# Designing an antibody against a Shigella PfkB domain

The target was a PfkB domain-containing protein from Shigella dysenteriae, and the sequence used may represent only one domain of it.

Target sequence: MLDIPEMRDALHFVLELTDIYMPSEGEVLLLSPHSTPERAIAGFLEEGVKEVIVKRGNQGASYYSANEQFHVESYPVEEVDPTGAGDCFGGAWIACRQLGFDVHRALQYANACGALAVTRRGPMEGTSRLAEIEAFIQRHDMSIQEAAQ

The site comprised a loop from P33 to T36, a helical face bearing E38, R39, I41, A42, L45 and E46, and a strand-and-loop segment from Y64 to Q69. The binder was an antibody Fv, numbered here sequentially along each chain.

Starting design: VH: EVQLQESGPSLVKPSQTLSLTCSVTGDSILSKSLSWIRKFPGNKLEYMGYIFDYINIYYHPSLKSRISITRDTSKNQHYLQLSSVTTEDTATYYCANLLGTYWGEGTLVTVSA VL: DIVLTQSPATLSVTPGDSVSLSCRASQSVNNDLHWYQQKSHESPRLLIKYASKLESGIPSRFSGSGSGTDFTLSINSVETEDFGMYFCQQDHTDTATFGGGTKLEIK

All structures and binding outcomes below came from a prediction model, and none was measured. Each candidate was built from, and compared with, the reference, meaning the best design up to that point.

## CDR-H2 and CDR-L3 around the target helix

Candidate 1 carried heavy-chain F52V, which was predicted to be severely harmful. In CDR-H2, F52 had rested against target E38, I41 and Y64 while making a backbone hydrogen bond to Q69. With valine, the complex could not be modelled reliably. A short, branched side chain probably could not span the surface that the ring had covered.

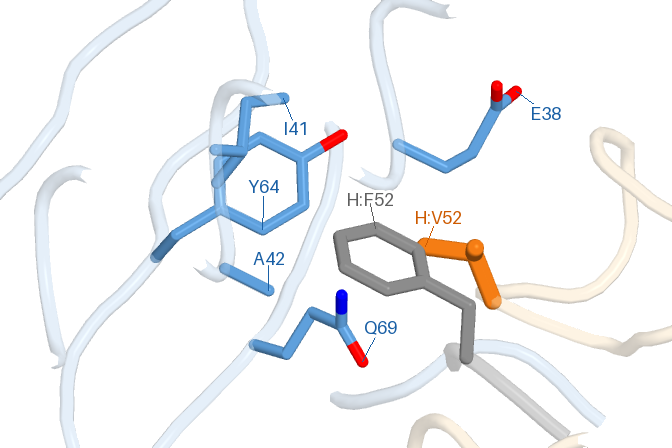
Heavy-chain F52V near target E38, I41, Y64 and Q69, with the old side chain gray, the new one orange and target residues blue. Here and below, any dashes link polar atoms that lie close in one sampled model; some don't hold up in repeat predictions, and the text doesn't count them.

Candidate 2, heavy-chain Y50R, ranked lower. This CDR-H2 tyrosine had only grazed target E38 and R39, yet the arginine variant had no dependable binding geometry. A positive charge near R39 may have been unwelcome, but such faint contacts did not settle the cause.

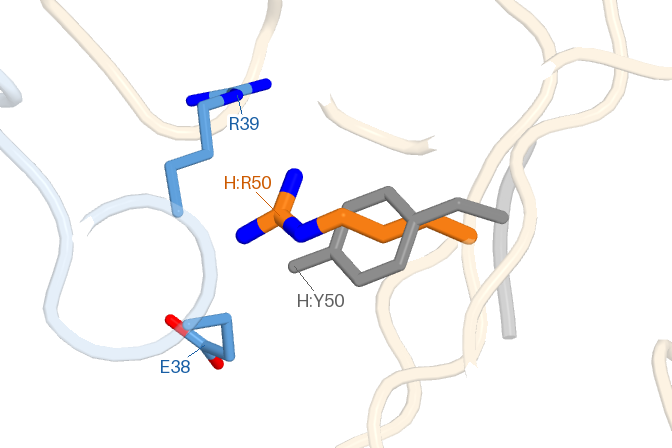
Heavy-chain Y50R beside target E38 and R39.

Candidate 3, light-chain H92R, was predicted to be harmless. The CDR-L3 histidine had hydrogen-bonded to target S35, whereas arginine simply lay against it, so that bond appeared dispensable. The starting design remained the reference.

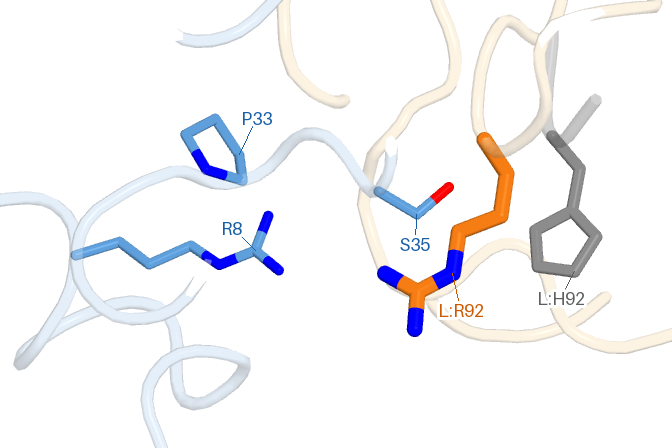
Light-chain H92R with target R8, P33 and S35.

## CDR-H1 and CDR-H2 along the target's strand and loop

Candidate 4 combined heavy-chain I29P and K32L in CDR-H1, and its predicted affinity was higher. Proline kept isoleucine's contacts with target L45 and A66. Leucine extended lysine's contact with target N67 to E68 and Q69. Elsewhere, heavy-chain T101 gained a hydrogen bond to target E46, and light-chain T93 a backbone hydrogen bond to target R39.

Proline may have stiffened the loop while leucine broadened the packing, but their contributions were not separated. This candidate became the reference.

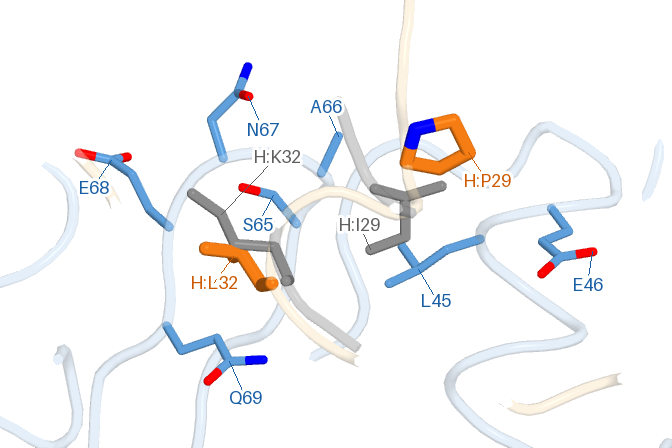
Heavy-chain I29P and K32L with target L45, A66, N67, E68 and Q69.

Candidate 5, with heavy-chain D53Y and light-chain D94N, was disfavored by the calculation. D53 in CDR-H2 had hydrogen-bonded to target Y64. Tyrosine instead leaned on Y64, E68 and Q69 and bonded to the backbone of S65. Meanwhile, target Q69 lost its contacts with heavy-chain L32, F52 and R71, suggesting that the bulky ring displaced useful neighbors. In CDR-L3, asparagine removed a negative charge near target E38 but only brushed T36 and R39.

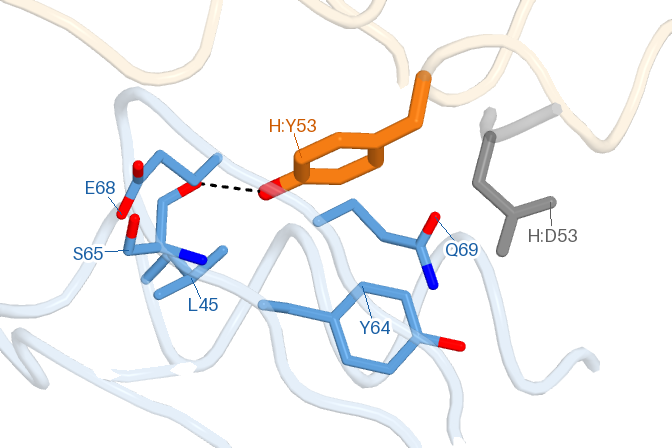
Heavy-chain D53Y with target Y64, S65, E68 and Q69.

## The light chain and CDR-H3 near target H34 and R39

Candidate 6 paired light-chain Y50K with D91N and ranked far lower. Y50 in CDR-L2 had covered target P33 and H34 and hydrogen-bonded to H34, while D91 in CDR-L3 had formed a salt bridge with target R39. The variant gave up both an aromatic ring and a complementary charge, and no trustworthy complex emerged. Either loss could have been responsible.

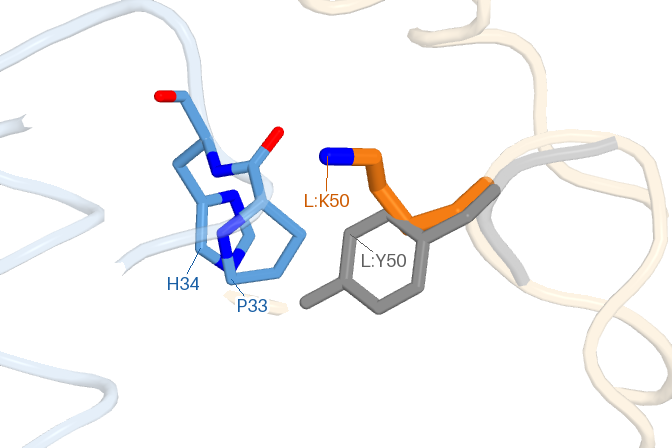
Light-chain Y50K, laid onto the earlier design's pose, beside target P33 and H34.

Candidate 7 introduced heavy-chain Y54S and L99M, a pair expected to hurt. Y54 in CDR-H2 had reached target H71, E146 and A147, whereas serine found no lasting partner. At CDR-H3 position 99, methionine retained leucine's contacts with target H34, R39 and E46 but missed A42. Light-chain H92 and T93 also lost their hydrogen bonds to target S35 and R39, respectively. Poorer packing at either substituted position could have explained the decline.

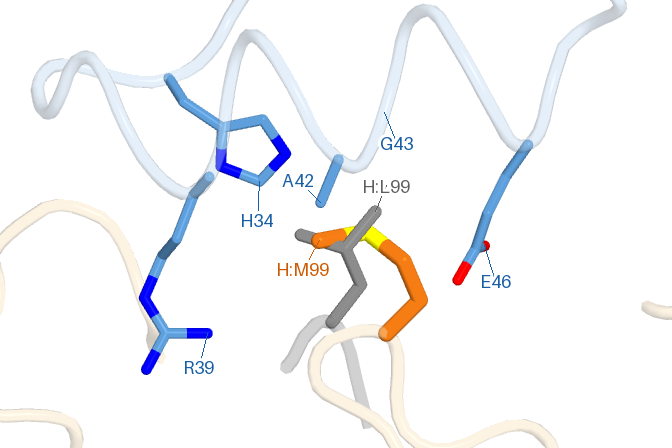
Heavy-chain L99M with target H34, R39, A42 and E46.

## CDR-H1 at target A66 and N67

Candidate 8, heavy-chain S31K, was favored by the calculation. Serine had hydrogen-bonded to the backbone of target A66. Lysine bonded to A66 through its own backbone, and also lay along target N67 and hydrogen-bonded to it. Neighboring heavy-chain L30 shifted from target E46 to A42 and L45. Lysine's long carbon chain and polar tip plausibly suited N67 by offering packing and hydrogen bonding together. S31K joined the reference.

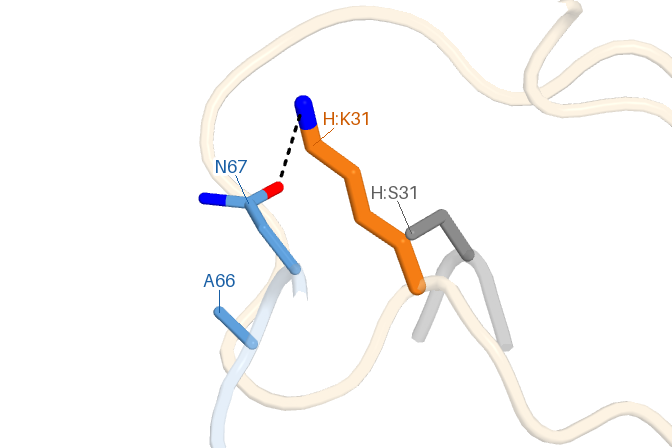
Heavy-chain S31K with target A66 and N67.

## The light chain at target P33 to R39, and the edge of CDR-H2

Candidate 9 brought together light-chain D32E and H92K, which were predicted to be helpful. D32 in CDR-L1 had offered only a hydrogen bond to target S35. Glutamate, longer by one carbon, bonded to both the side chain and backbone of S35 and nestled against P33, H34 and S35. Lysine gave up histidine's bond to S35 and hardly met the target.

Light-chain D94 also gained a backbone hydrogen bond to target R39, while heavy-chain K31 lost its backbone bond to target A66. Glutamate's reach was an attractive explanation, although this pair alone could not establish it. Both substitutions entered the reference.

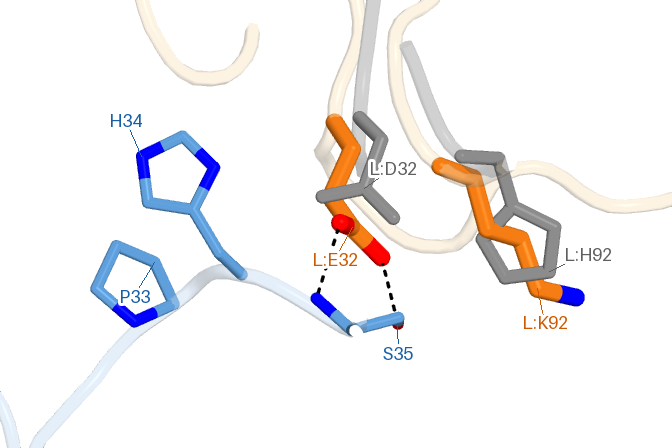
Light-chain D32E and H92K with target P33, H34 and S35.

Candidate 10 carried light-chain E32D and A96S, and its predicted affinity was lower. Aspartate kept a hydrogen bond to target S35 but lost the backbone bond and the packing along P33 to S35. At CDR-L3 position 96, both alanine and serine merely skimmed target R39. Light-chain D91 and D94 lost their backbone bonds to R39, although D94 gained a salt bridge to it and heavy-chain T101 gained packing against target E46.

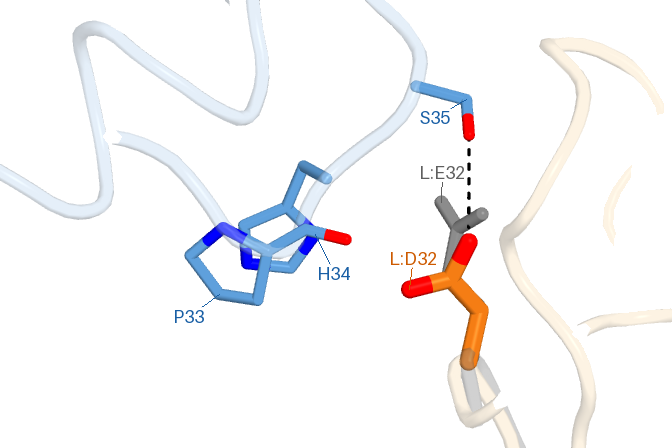
Light-chain E32D from candidate 10, with target P33, H34 and S35.

Candidate 11, heavy-chain I55R with light-chain E32D, also ranked lower. Aspartate again retained only its bond to target S35. In CDR-H2, arginine reached target H71 where isoleucine had made no stable contact, while heavy-chain N56 slipped off target E38. The recurrence of E32D cast suspicion on the shorter acid.

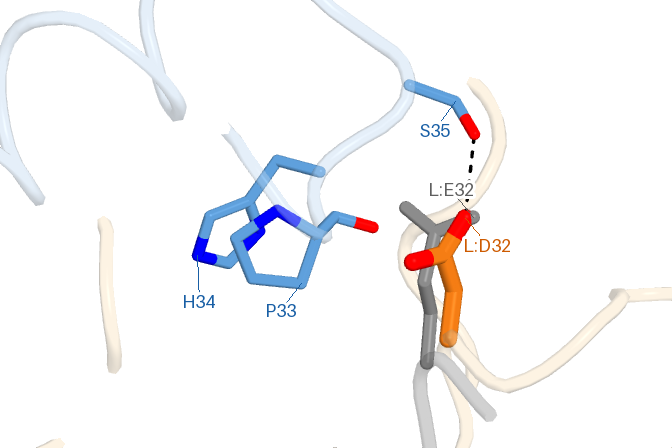
Light-chain E32D from candidate 11, with target P33, H34 and S35.

Candidate 12 carried heavy-chain I55R alone and left predicted affinity about the same. Arginine again touched target H71, but sat near the like-charged target R56, which may have offset any benefit. Because I55R was neutral by itself, the preceding decline pointed to E32D, supporting the value of glutamate's extra length.

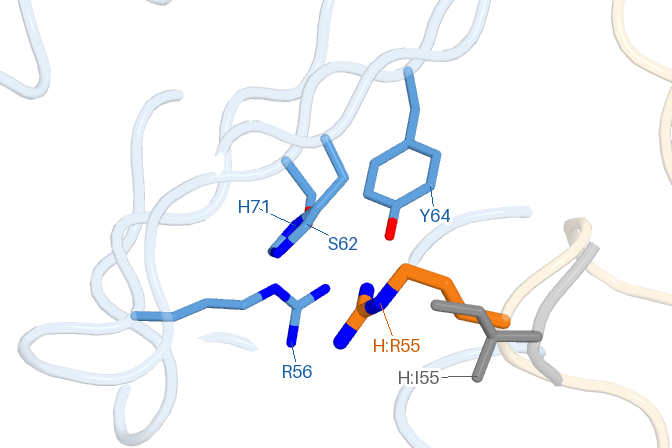
Heavy-chain I55R with target R56, Y64 and H71.

Candidate 13 combined heavy-chain I55R with light-chain D94P and was predicted to be harmless. Arginine had the same neighbors as before. Proline removed the negative charge near target E38 and preserved the backbone bond to R39, while heavy-chain Y50 gained a hydrogen bond to target E38. Relieving that apparent repulsion brought no net gain, so the reference was unchanged.

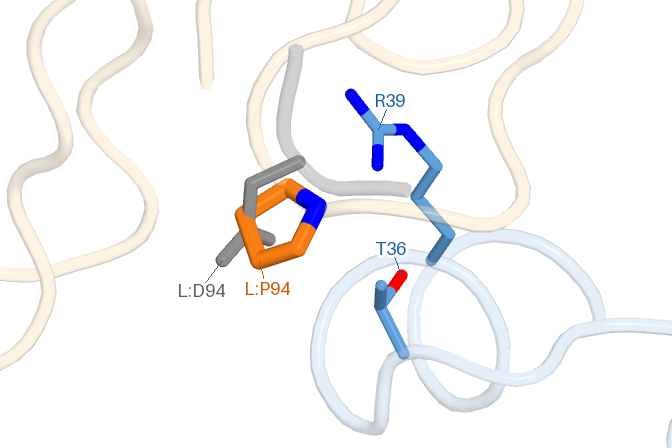
Light-chain D94P with target T36 and R39.

## Aromatic and charged contacts around the target helix

Candidate 14, heavy-chain F52Y with light-chain Y50F, was expected to hurt. Tyrosine at position 52 preserved phenylalanine's contacts with target E38, I41, Y64 and Q69. Phenylalanine at position 50 still covered target P33 and H34 but lacked the hydroxyl that had bonded to H34. Light-chain E32 also left target P33, and light-chain D91 lost its backbone bond to target R39. The missing hydroxyl was a plausible cause, though the added one could not be cleared.

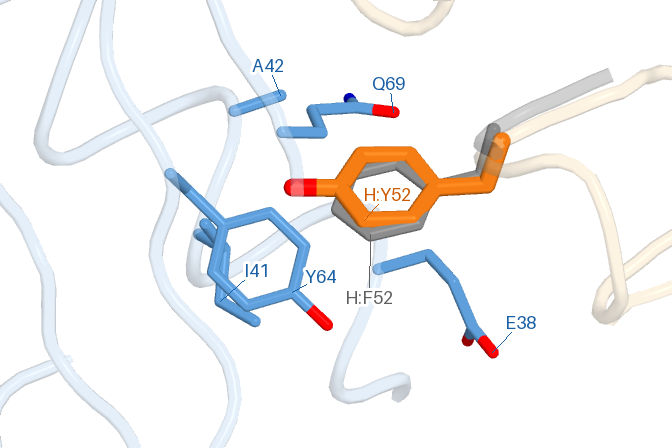
Heavy-chain F52Y with target E38, I41, Y64 and Q69.

Candidate 15, light-chain D91S with K92R, ranked about level with the reference and was not kept. Serine stayed against target R39 without aspartate's salt bridge or backbone bond. Arginine, like lysine, only skirted target S35 and T36. The salt bridge therefore seemed less important than it looked. This made light-chain Y50K the likelier problem in candidate 6, although serine and asparagine need not behave alike.

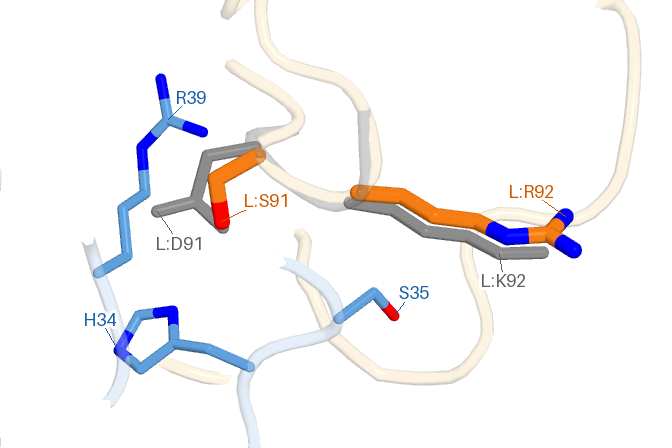
Light-chain D91S and K92R with target H34, S35 and R39.

Candidate 16, heavy-chain F52Q, was disfavored by the calculation. Glutamine still touched target E38 and Y64 and bonded to the E38 backbone, but lost I41 and the backbone bond to Q69. Heavy-chain R71 also released target Q69. New contacts from heavy-chain Y50, I55 and N56, to target E38, H71 and Y64 respectively, did not compensate. Together with the valine result, this suggested that the patch needed a broad, nonpolar ring.

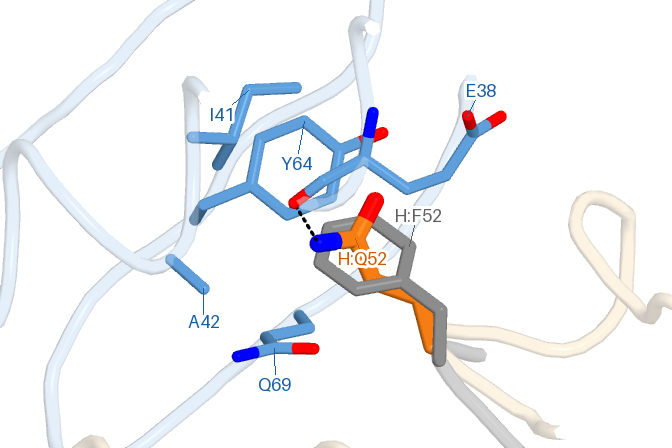
Heavy-chain F52Q with target E38, I41, Y64 and Q69.

## The complete interface

The best design was candidate 9, carrying heavy-chain I29P, S31K and K32L and light-chain D32E and H92K. It ranked far higher than the starting design, and its interface was predicted with confidence.

Final design: VH: EVQLQESGPSLVKPSQTLSLTCSVTGDSPLKLSLSWIRKFPGNKLEYMGYIFDYINIYYHPSLKSRISITRDTSKNQHYLQLSSVTTEDTATYYCANLLGTYWGEGTLVTVSA VL: DIVLTQSPATLSVTPGDSVSLSCRASQSVNNELHWYQQKSHESPRLLIKYASKLESGIPSRFSGSGSGTDFTLSINSVETEDFGMYFCQQDKTDTATFGGGTKLEIK

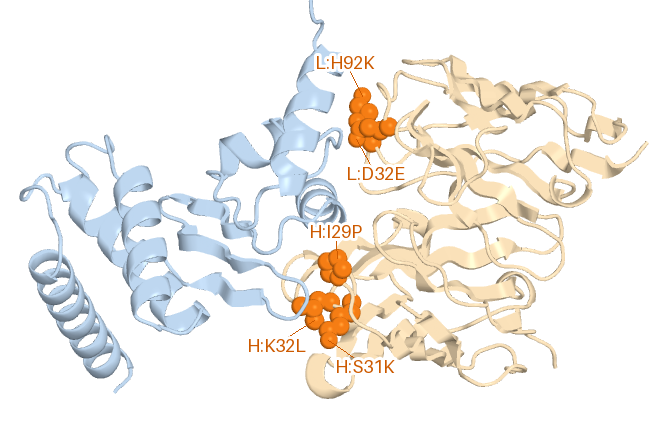
The whole final complex, with the target pale blue, the binder pale orange and side chains that differ from the start as orange spheres.

The predictions favored phenylalanine at heavy-chain 52, against target E38, I41 and Y64. Along the target's A66 to Q69 segment, they favored lysine at heavy-chain 31 for N67, and proline at 29 and leucine at 32 as a pair. At the target's P33 to S35 loop, they favored the reach of glutamate at light-chain 32 and, less certainly, the ring and hydroxyl of tyrosine at light-chain 50. The preferred design also kept heavy-chain D53 bonded to target Y64, L99 packed against the target helix, and N97 and T101 bonded to target E46.

Heavy-chain 55 and light-chain 91, 92 and 94 tolerated some changes, and neither a salt bridge nor the removal of a like charge was a sure guide to rank. The calculations argued against valine or glutamine at heavy-chain 52, arginine at heavy-chain 50 and a shorter acid at light-chain 32. From paired substitutions only, they also cautioned against bulk at heavy-chain 53 and against trimming the packing at heavy-chain 54 and 99.